# Nanobody mutations at a helix and loop of an IS110 transposase

## The starting interface

The target is an IS110 family transposase from Paenibacillus, possibly a single domain of it, and the binder is a nanobody. All structures and outcomes here come from prediction, and none from experiment.

Target: MEPVVGVDVAKGSSVIQAFQKRNEPVGKAIVIEHVASGFEQFTEVLGALQAETGVAPVVVLEATGHYHRALVSCLNRSGYTYYIVNPLPSNRAKGTQFTQS

Starting nanobody: QVQLVESGGGLVQAGGSLRLSCAASGRGFRLYQFAWFRQAPGKEREFVAAVRNNGRTKYADSVKGRFTISRDNAKNTVFLQMNSLKPEDTAVYYCAAPFVATRDSTSVDPDYWGQGTQVTVSS

This is the structural model for those sequences.
């Protein structure tokens, strides 16, 4: 049962929420800016969640367009598995298998 | 969920020292940074010190050079070493657990609080 970080991607910033396992949020949602300090916050959450659970988190990005590019670059450098989902009629990613790039 | 229990408070004369401990139990210790706040009679709760998961620290100006915060991740424990105590340090001291990514650890809105331990510094 893998930990998850959900990310609602917007222009210049994202809202992130960590889950220790499915439907078990940990901490509150936070806003990160798409700049170096925001990416440090993001990787800090990922690393902390991995240290706590012993398992590398999966990241689910809800994005349209191209605002997620910097986050994906960050995730690729860090080696985390991620999925990109379209947020239109579903505001909650669930049950759908997605292709990782 | 994290539970926080403070200990080590008491009565001490000005110029003395105390060491406060905060035992954290429950899941997710590594998902939190830790902080000490204090509240004197008739005053708002104020930030004292914080320590991040990686050991980085921050202090209120009023305690810099006198107080030292630390954490022991293996023992799930946070400490506040208080030296050169002054009567104005008299307060209830609270351990708090802001989420790991919180950049403003001086906020009075952490995810979890302890019940507090009284520190009284006599002149």
């Amino acid at each position: 049962m893998e930990p998850v970080v959900g990310v609602d991607v917007a222009k210049g910033s994202s809202v992130i929420q960590a889950f220790q396992k499915r439907n078990e949020p940990v901490g509150k949602a936070i806003v990160i800016e798409h700049v170096a300090s925001g990416f440090e916050q993001f990787t800090e959450v990922l690393g902390a969640l991995q240290a706590e659970t012993g398992v590398a988190p999966v990241v689910v990005l809800e994005a349209t367009g191209h605002y997620h590019r910097a986050l994906v670059s960050c995730l690729n450098r860090s080696g985390y598995t991620y999925y990109i989902v379209n947020p239109l009629p579903s505001n909650r990613a669930k049950g759908t298998q997605f292709t990782q790039s | 969920q994290v539970q926080l229990v403070e200990s080590g408070g008491g009565l001490v004369q000005a110029g003395g020292s105390l060491r406060l401990s905060c035992a954290a139990s429950g899941r997710g210790f590594r998902l939190y940074q830790f902080a000490w706040f204090r509240q004197a009679p008739g005053k708002e709760r104020e930030f004292v010190a914080a320590v991040r998961n990686n050991g980085r620290t921050k202090y209120a100006d009023s305690v810099k050079g006198r107080f030292t915060i630390s954490r022991d991740n293996a023992k799930n424990t946070v400490f506040l070493q208080m030296n050169s105590l002054k009567p104005e340090d008299t307060a209830v001291y609270y351990c708090a657990a802001p989420f790991v990514a919180t950049r403003d650890s001086t906020s009075v809105d952490p995810d979890y609080w302890g019940q507090g331990t009284q520190v009284t510094v006599s002149s």

Numbering is sequential along each chain, not by an antibody scheme. In the binder's CDR1, the backbones of Gly28 and Arg30 hydrogen-bond to target Glu52, while Leu31 rests against target Val26, Ala48, Leu49 and Glu52. In CDR3, Phe99 and Val100 flank target Val45, and the Ala101 backbone bonds to target Gln41. Binder Arg52 (CDR2) and Arg103 form salt bridges with target Glu44, and binder Asp109 with target Lys28.

Each candidate is compared with the reference, the best design so far.

## CDR3 and CDR1 along the target helix

If V100K and R103Y are introduced, predicted binding weakens sharply. The candidate has no reliable pose. Lysine puts a charge where Val100 meets target Val45 and Ala48, and tyrosine cannot reproduce Arg103's salt bridge to Glu44. Either could be responsible.

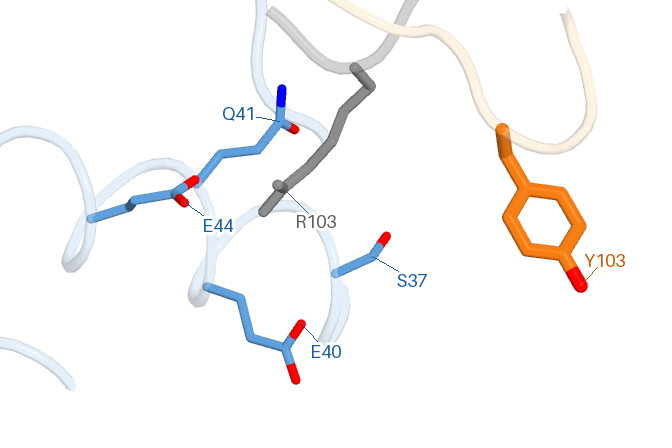
R103Y overlaid on the reference pose near target Glu40, Gln41 and Glu44, with the old side chain gray, the new one orange and target residues blue. Throughout, dashed lines are the polar contacts of just the one model drawn; some don't hold up in repeat predictions, and the text doesn't count them.

For R27N with R30L, the prediction is favorable, and this candidate becomes the reference. Binder position 27 only grazes the target before and after. Leu30 keeps the arginine's packing against target Ala51 and Glu52 and its backbone bond to Glu52, so neither requires a positive charge. These nearly unchanged contacts do not explain the gain.

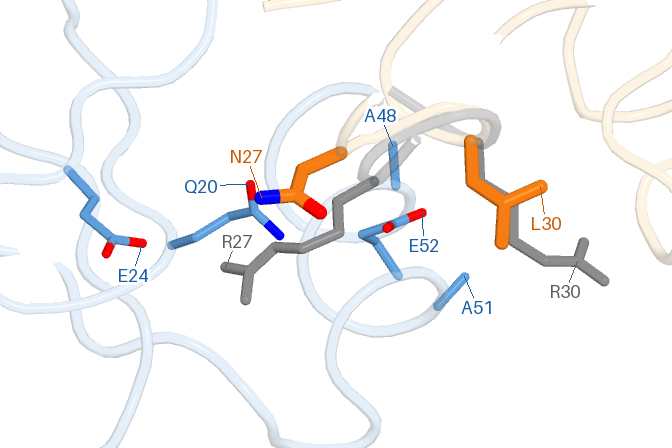
R30L and R27N with target Gln20, Glu24, Ala51 and Glu52.

Here G28N, F99M, V100K and R103Y lower predicted binding steeply. No dependable pose emerges. The set repeats the first candidate's unfavorable pair, so it says little about adding a side chain at Gly28 or replacing the Phe99 ring with flexible methionine.

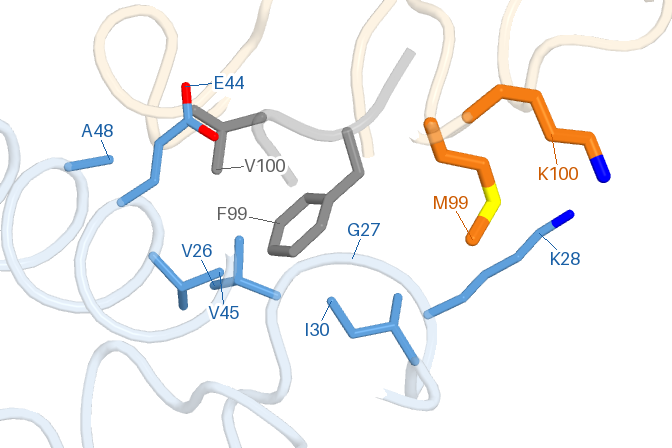
F99M and V100K overlaid on the reference pose near target Gly27, Val45 and Ala48.

The predicted effect of F29T, L30V, L31F and F99H is, in short, much worse. The model cannot place this binder with confidence. Three consecutive CDR1 residues that touch target Glu52 change together, and phenylalanine may be too bulky for Leu31's niche between helix and loop. Histidine's effect at 99 cannot be separated out.

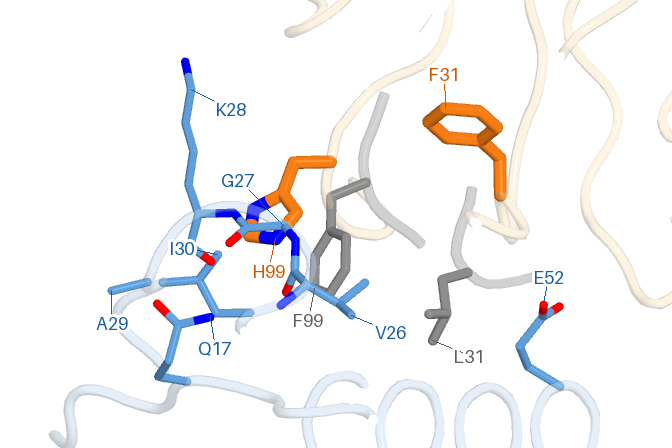
F99H and L31F overlaid on the reference pose near target Val26, Lys28, Ile30 and Glu52.

Relative to the reference, G28A, R52Y, N53Q and V100L give a far poorer predicted binder. Its placement is uncertain. Tyrosine removes the charge that pairs binder Arg52 with target Glu44, and leucine lengthens a side chain already against the helix. Alanine may restrict the backbone at 28, whereas Asn53 only brushes target Ala48 in the reference.

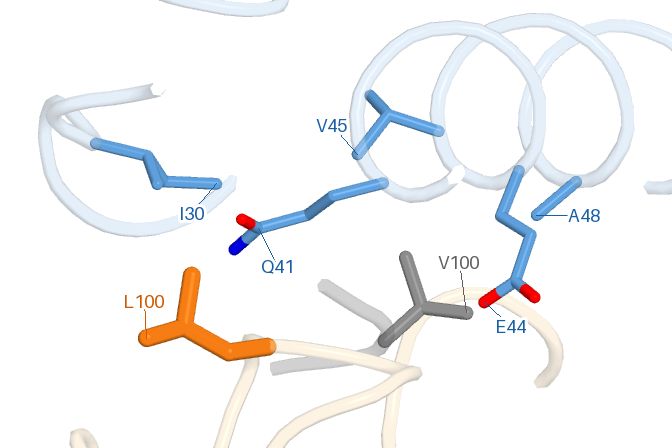
V100L with target Glu44, Val45 and Ala48.

With G28V, L30A, V100L and A101I, the modelled grip is much worse. No convincing pose results. Branched side chains replace Gly28 and Ala101, whose backbones bond to target Glu52 and Gln41. Crowding at these close approaches is plausible, as is lost packing at 30.

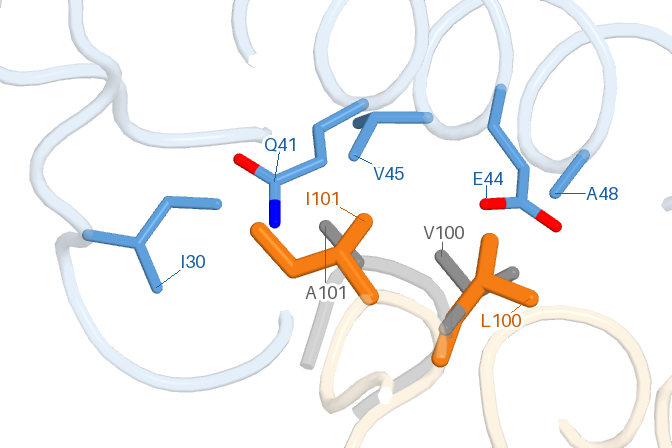
A101I and V100L with target Gln41, Glu44, Val45 and Ala48.

If L31N and F99L are introduced, predicted binding falls steeply. The complex is not confidently resolved. Asparagine offers a polar amide to the greasy patch of target Val26, Ala48 and Leu49, probably a poor exchange for leucine. The ring lying over target Gly27 and Val45 is removed at the same time.

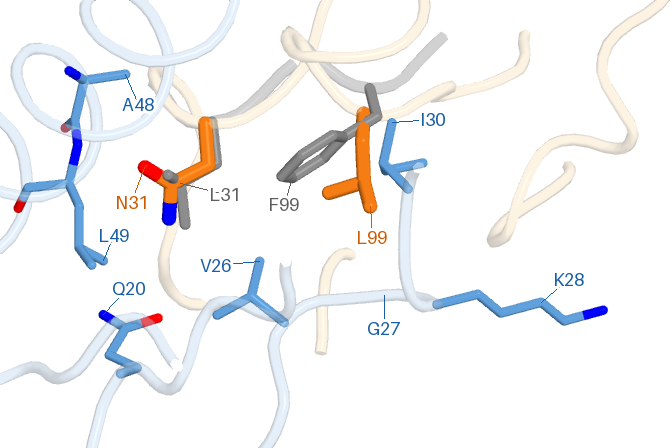
L31N and F99L with target Val26, Gly27, Ala48 and Leu49.

For G28R, L30V and R52Y, the prediction is strongly unfavorable. There is no trustworthy pose. Arginine at 28 might seem suited to target Glu52, but the existing bond uses the backbone and may depend on glycine's flexibility. The Arg52 salt bridge to Glu44 is also forfeited.

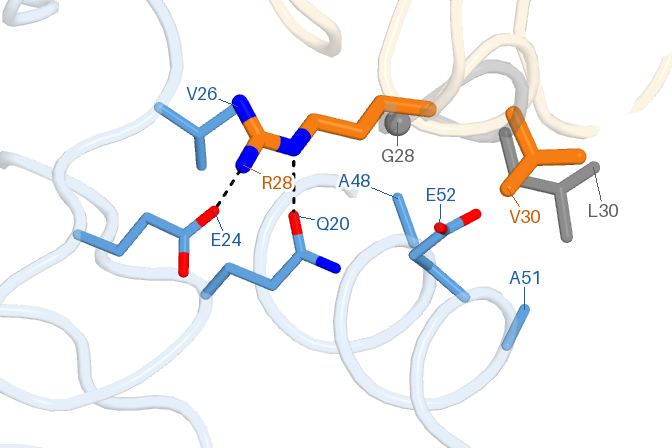
G28R and L30V with target Glu24, Ala51 and Glu52.

Here L30N, L31I, R52H and F99S greatly lower predicted binding. The pose is again uncertain. Packing residues at 30 and 99 become small and polar, and mostly neutral histidine is a weak substitute for arginine opposite target Glu44. Whether isoleucine alone could serve at 31 remains open.

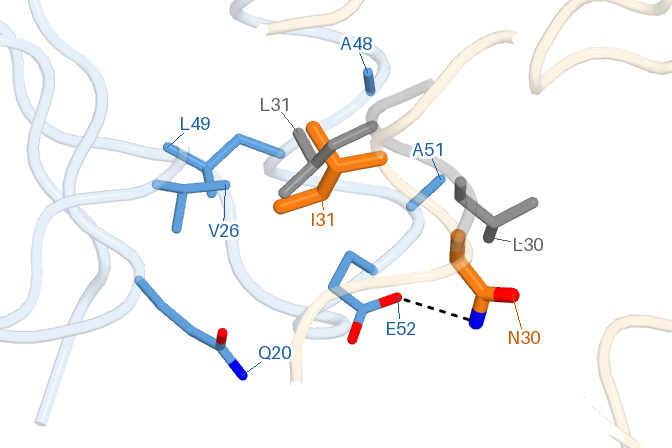
L31I and L30N with target Val26, Ala48, Leu49 and Ala51.

## Position 99 and the target loop

In a word, the predicted effect of F99H with S107G is neutral, and the reference stands. His99 gives up phenylalanine's contacts with target Val26, Gly27 and Val45 and leans on Ile30 instead, apparently an even trade. Binder position 107 has no lasting contact in either form.

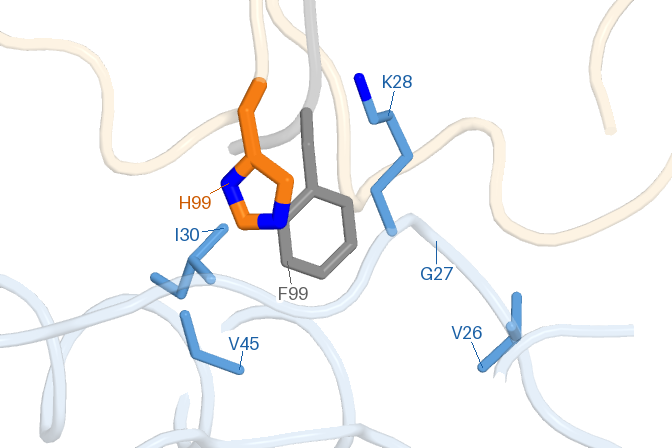
F99H with target Val26, Gly27, Ile30 and Val45.

Relative to the reference, L30I, L31K and F99L make a much poorer predicted binder. It lacks a reliable pose. Lysine at 31 could in principle reach target Glu52, but it also brings charge to Val26 and Leu49. That mismatch is a plausible cause, although the other mutations may contribute.

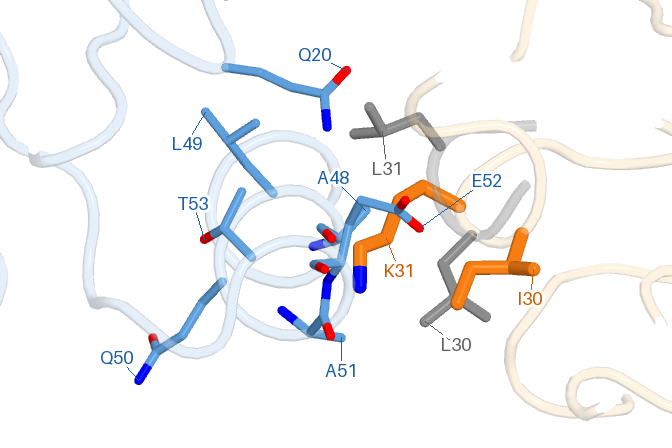
L31K and L30I overlaid on the reference pose near target Ala48, Leu49 and Glu52.

With F99H, S105A and V108S, the modelled grip is better, and this candidate becomes the reference. His99 again meets target Ile30 and now hydrogen-bonds to the Lys28 backbone, which a phenylalanine side chain cannot do. Binder Phe29 gains a backbone bond to Glu52, and Tyr32 settles against target Gly27. Positions 105 and 108 make no persistent contact, but because F99H with S107G is neutral, they may help by shaping CDR3.

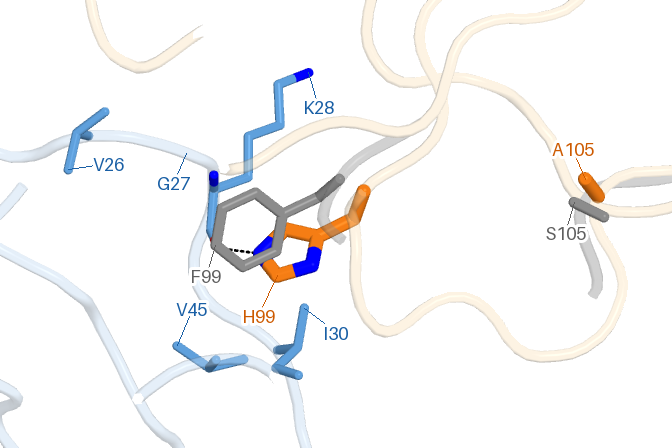
F99H and S105A, with target Gly27, Lys28 and Ile30.

## CDR1 from the loop to the helix

If N27R, L30R, Y32F and H99F are introduced, predicted binding weakens greatly. Three of these restore starting residues. Arg27 gains a salt bridge to target Glu24, and Arg30 keeps leucine's contacts. However, the two phenylalanines cannot make the hydrogen bonds that Tyr32 and His99 form with the backbones of target Gly27 and Lys28, and Phe29's bond to Glu52 disappears. These losses may outweigh the new charge pair.

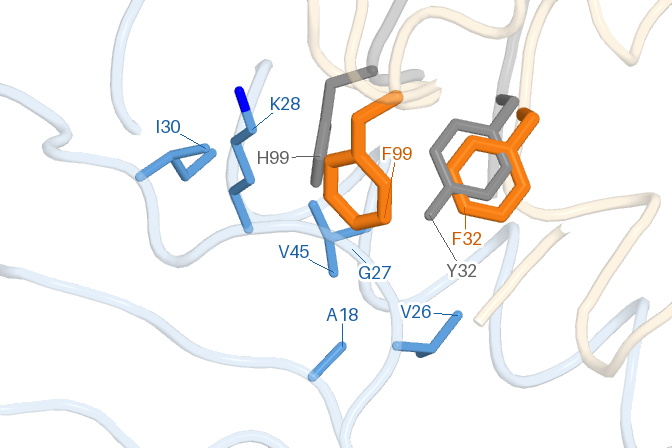
H99F and Y32F with target Val26, Gly27, Lys28 and Ile30.

For N27R with L30S, the prediction is strongly unfavorable. Arg27 again pairs with target Glu24, Ser30 adds a hydrogen bond to Glu52, and binder Arg103 gains a salt bridge to Glu40. Against this, position 30 loses its packing on Ala51, and Tyr32 loses its bond to Gly27. Exposed polar contacts compete with water and may be poor compensation.

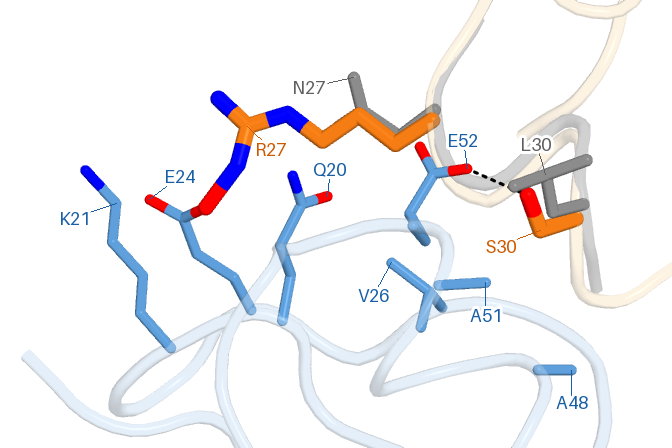
L30S and N27R with target Glu24, Ala51 and Glu52.

Here G28S, Y32E and R103I lower predicted binding markedly. No pose is dependable. Glutamate replaces the ring covering target Gly27 and adds negative charge near an acidic surface. Isoleucine cannot keep Arg103's hydrogen bond to target Ser37 in the reference, and Gly28 again acquires a side chain.

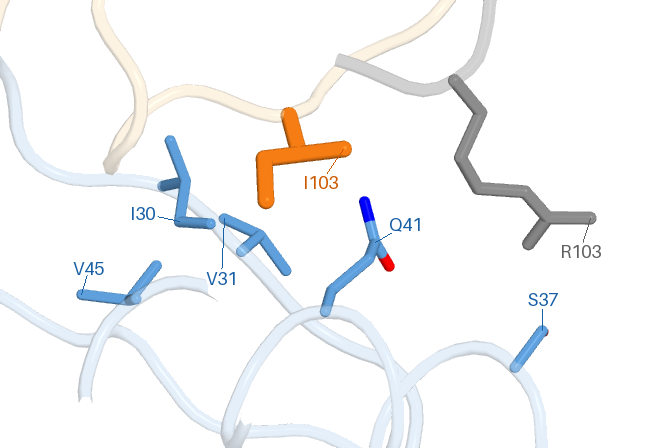
R103I overlaid on the reference pose near target Ser37, Gln41 and Val45.

In short, the predicted result of G28N with L31R is much worse. The binder has no well-defined placement. Both mutations affect residues touching target Glu52, and arginine's long, charged side chain seems ill suited to the hydrophobic patch beneath Leu31.

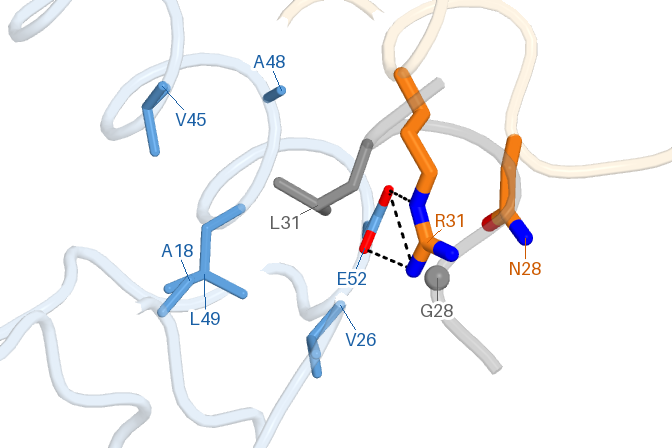
L31R and G28N with target Val26, Ala48, Leu49 and Glu52.

## The flanks of CDR2 and CDR3

Relative to the reference, K58E, P98I, S107G and P110Q make a better predicted binder, which becomes the new reference. None of these positions touches the target consistently, before or after. Elsewhere, binder Asp111 gains a salt bridge to target Lys28, while Val100 loses contact with Val45. Removing two prolines may let CDR3 rearrange, but no single mutation can be credited.

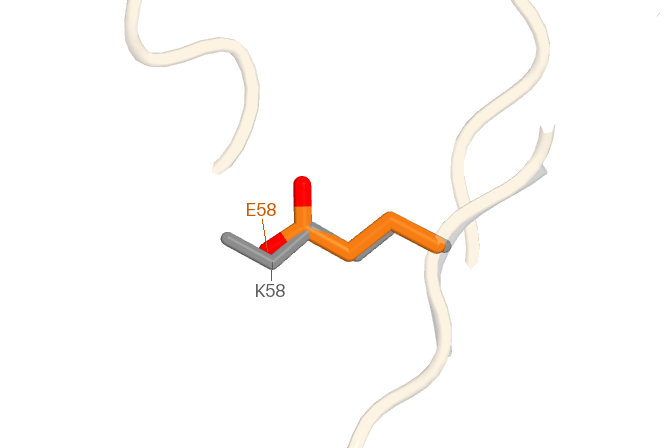
K58E, with no target residue close enough to be drawn.

With L31A, Y32L, N53Y and D111M, the modelled grip is far worse. The model finds no convincing pose. Alanine shrinks Leu31's hydrophobic surface, leucine removes the ring over target Gly27, and methionine abolishes the charge pairing with Lys28. Tyrosine also adds bulk near target Ala48.

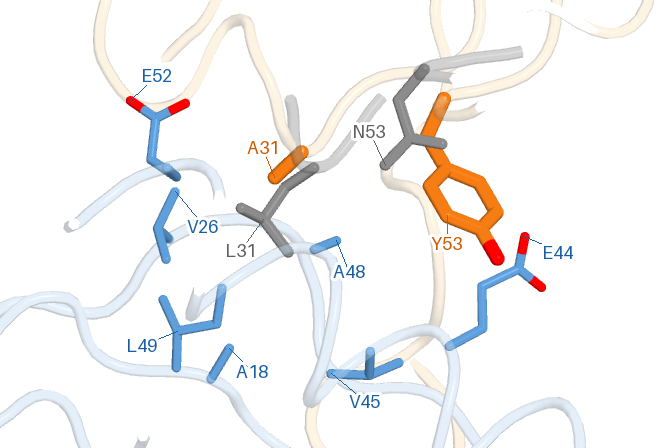
N53Y and L31A overlaid on the reference pose near target Val26, Glu44, Ala48 and Leu49.

## What the target wants

The best design carries R27N, R30L, K58E, P98I, F99H, S105A, S107G, V108S and P110Q. Its predicted binding is far better than the starting design's, with moderate confidence in the interface.

Final nanobody: QVQLVESGGGLVQAGGSLRLSCAASGNGFLLYQFAWFRQAPGKEREFVAAVRNNGRTEYADSVKGRFTISRDNAKNTVFLQMNSLKPEDTAVYYCAAIHVATRDATGSDQDYWGQGTQVTVSS

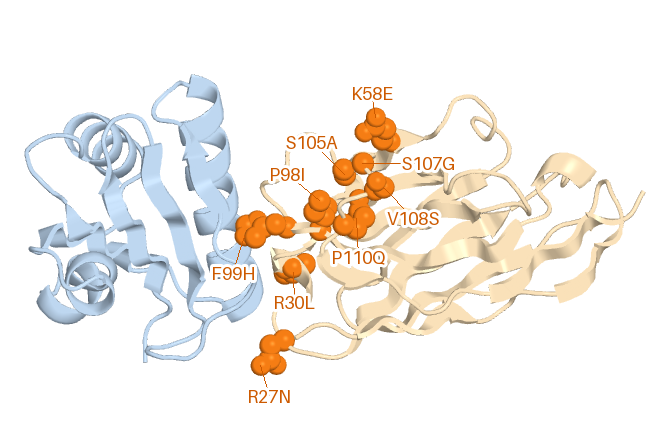
The whole final complex, with the target pale blue, the binder pale orange and side chains that differ from the start as orange spheres.

Along the target helix, the predictions favor Leu31 against Ala48, Leu49 and neighboring Val26, with Leu30 over Ala51 and compact Val100 against Glu44 and Ala48. They favor keeping Gly28 and Ala101 for backbone bonds to Glu52 and Gln41, positive Arg52 opposite Glu44, and Arg103 beside Gln41.

At the target loop, they favor rings able to hydrogen-bond, with Tyr32 over Gly27 and His99 at Lys28 and Ile30, plus negative Asp111 opposite Lys28. The benefit of His99 appears to depend on the rest of CDR3, where residues away from the target also seem to matter.

The predictions argue against side chains at 28, replacements for Leu31, longer residues at 100, loss of the charge at 52, and trading packing for exposed polar contacts. Because every candidate combines mutations, these preferences are inferences from recurring patterns.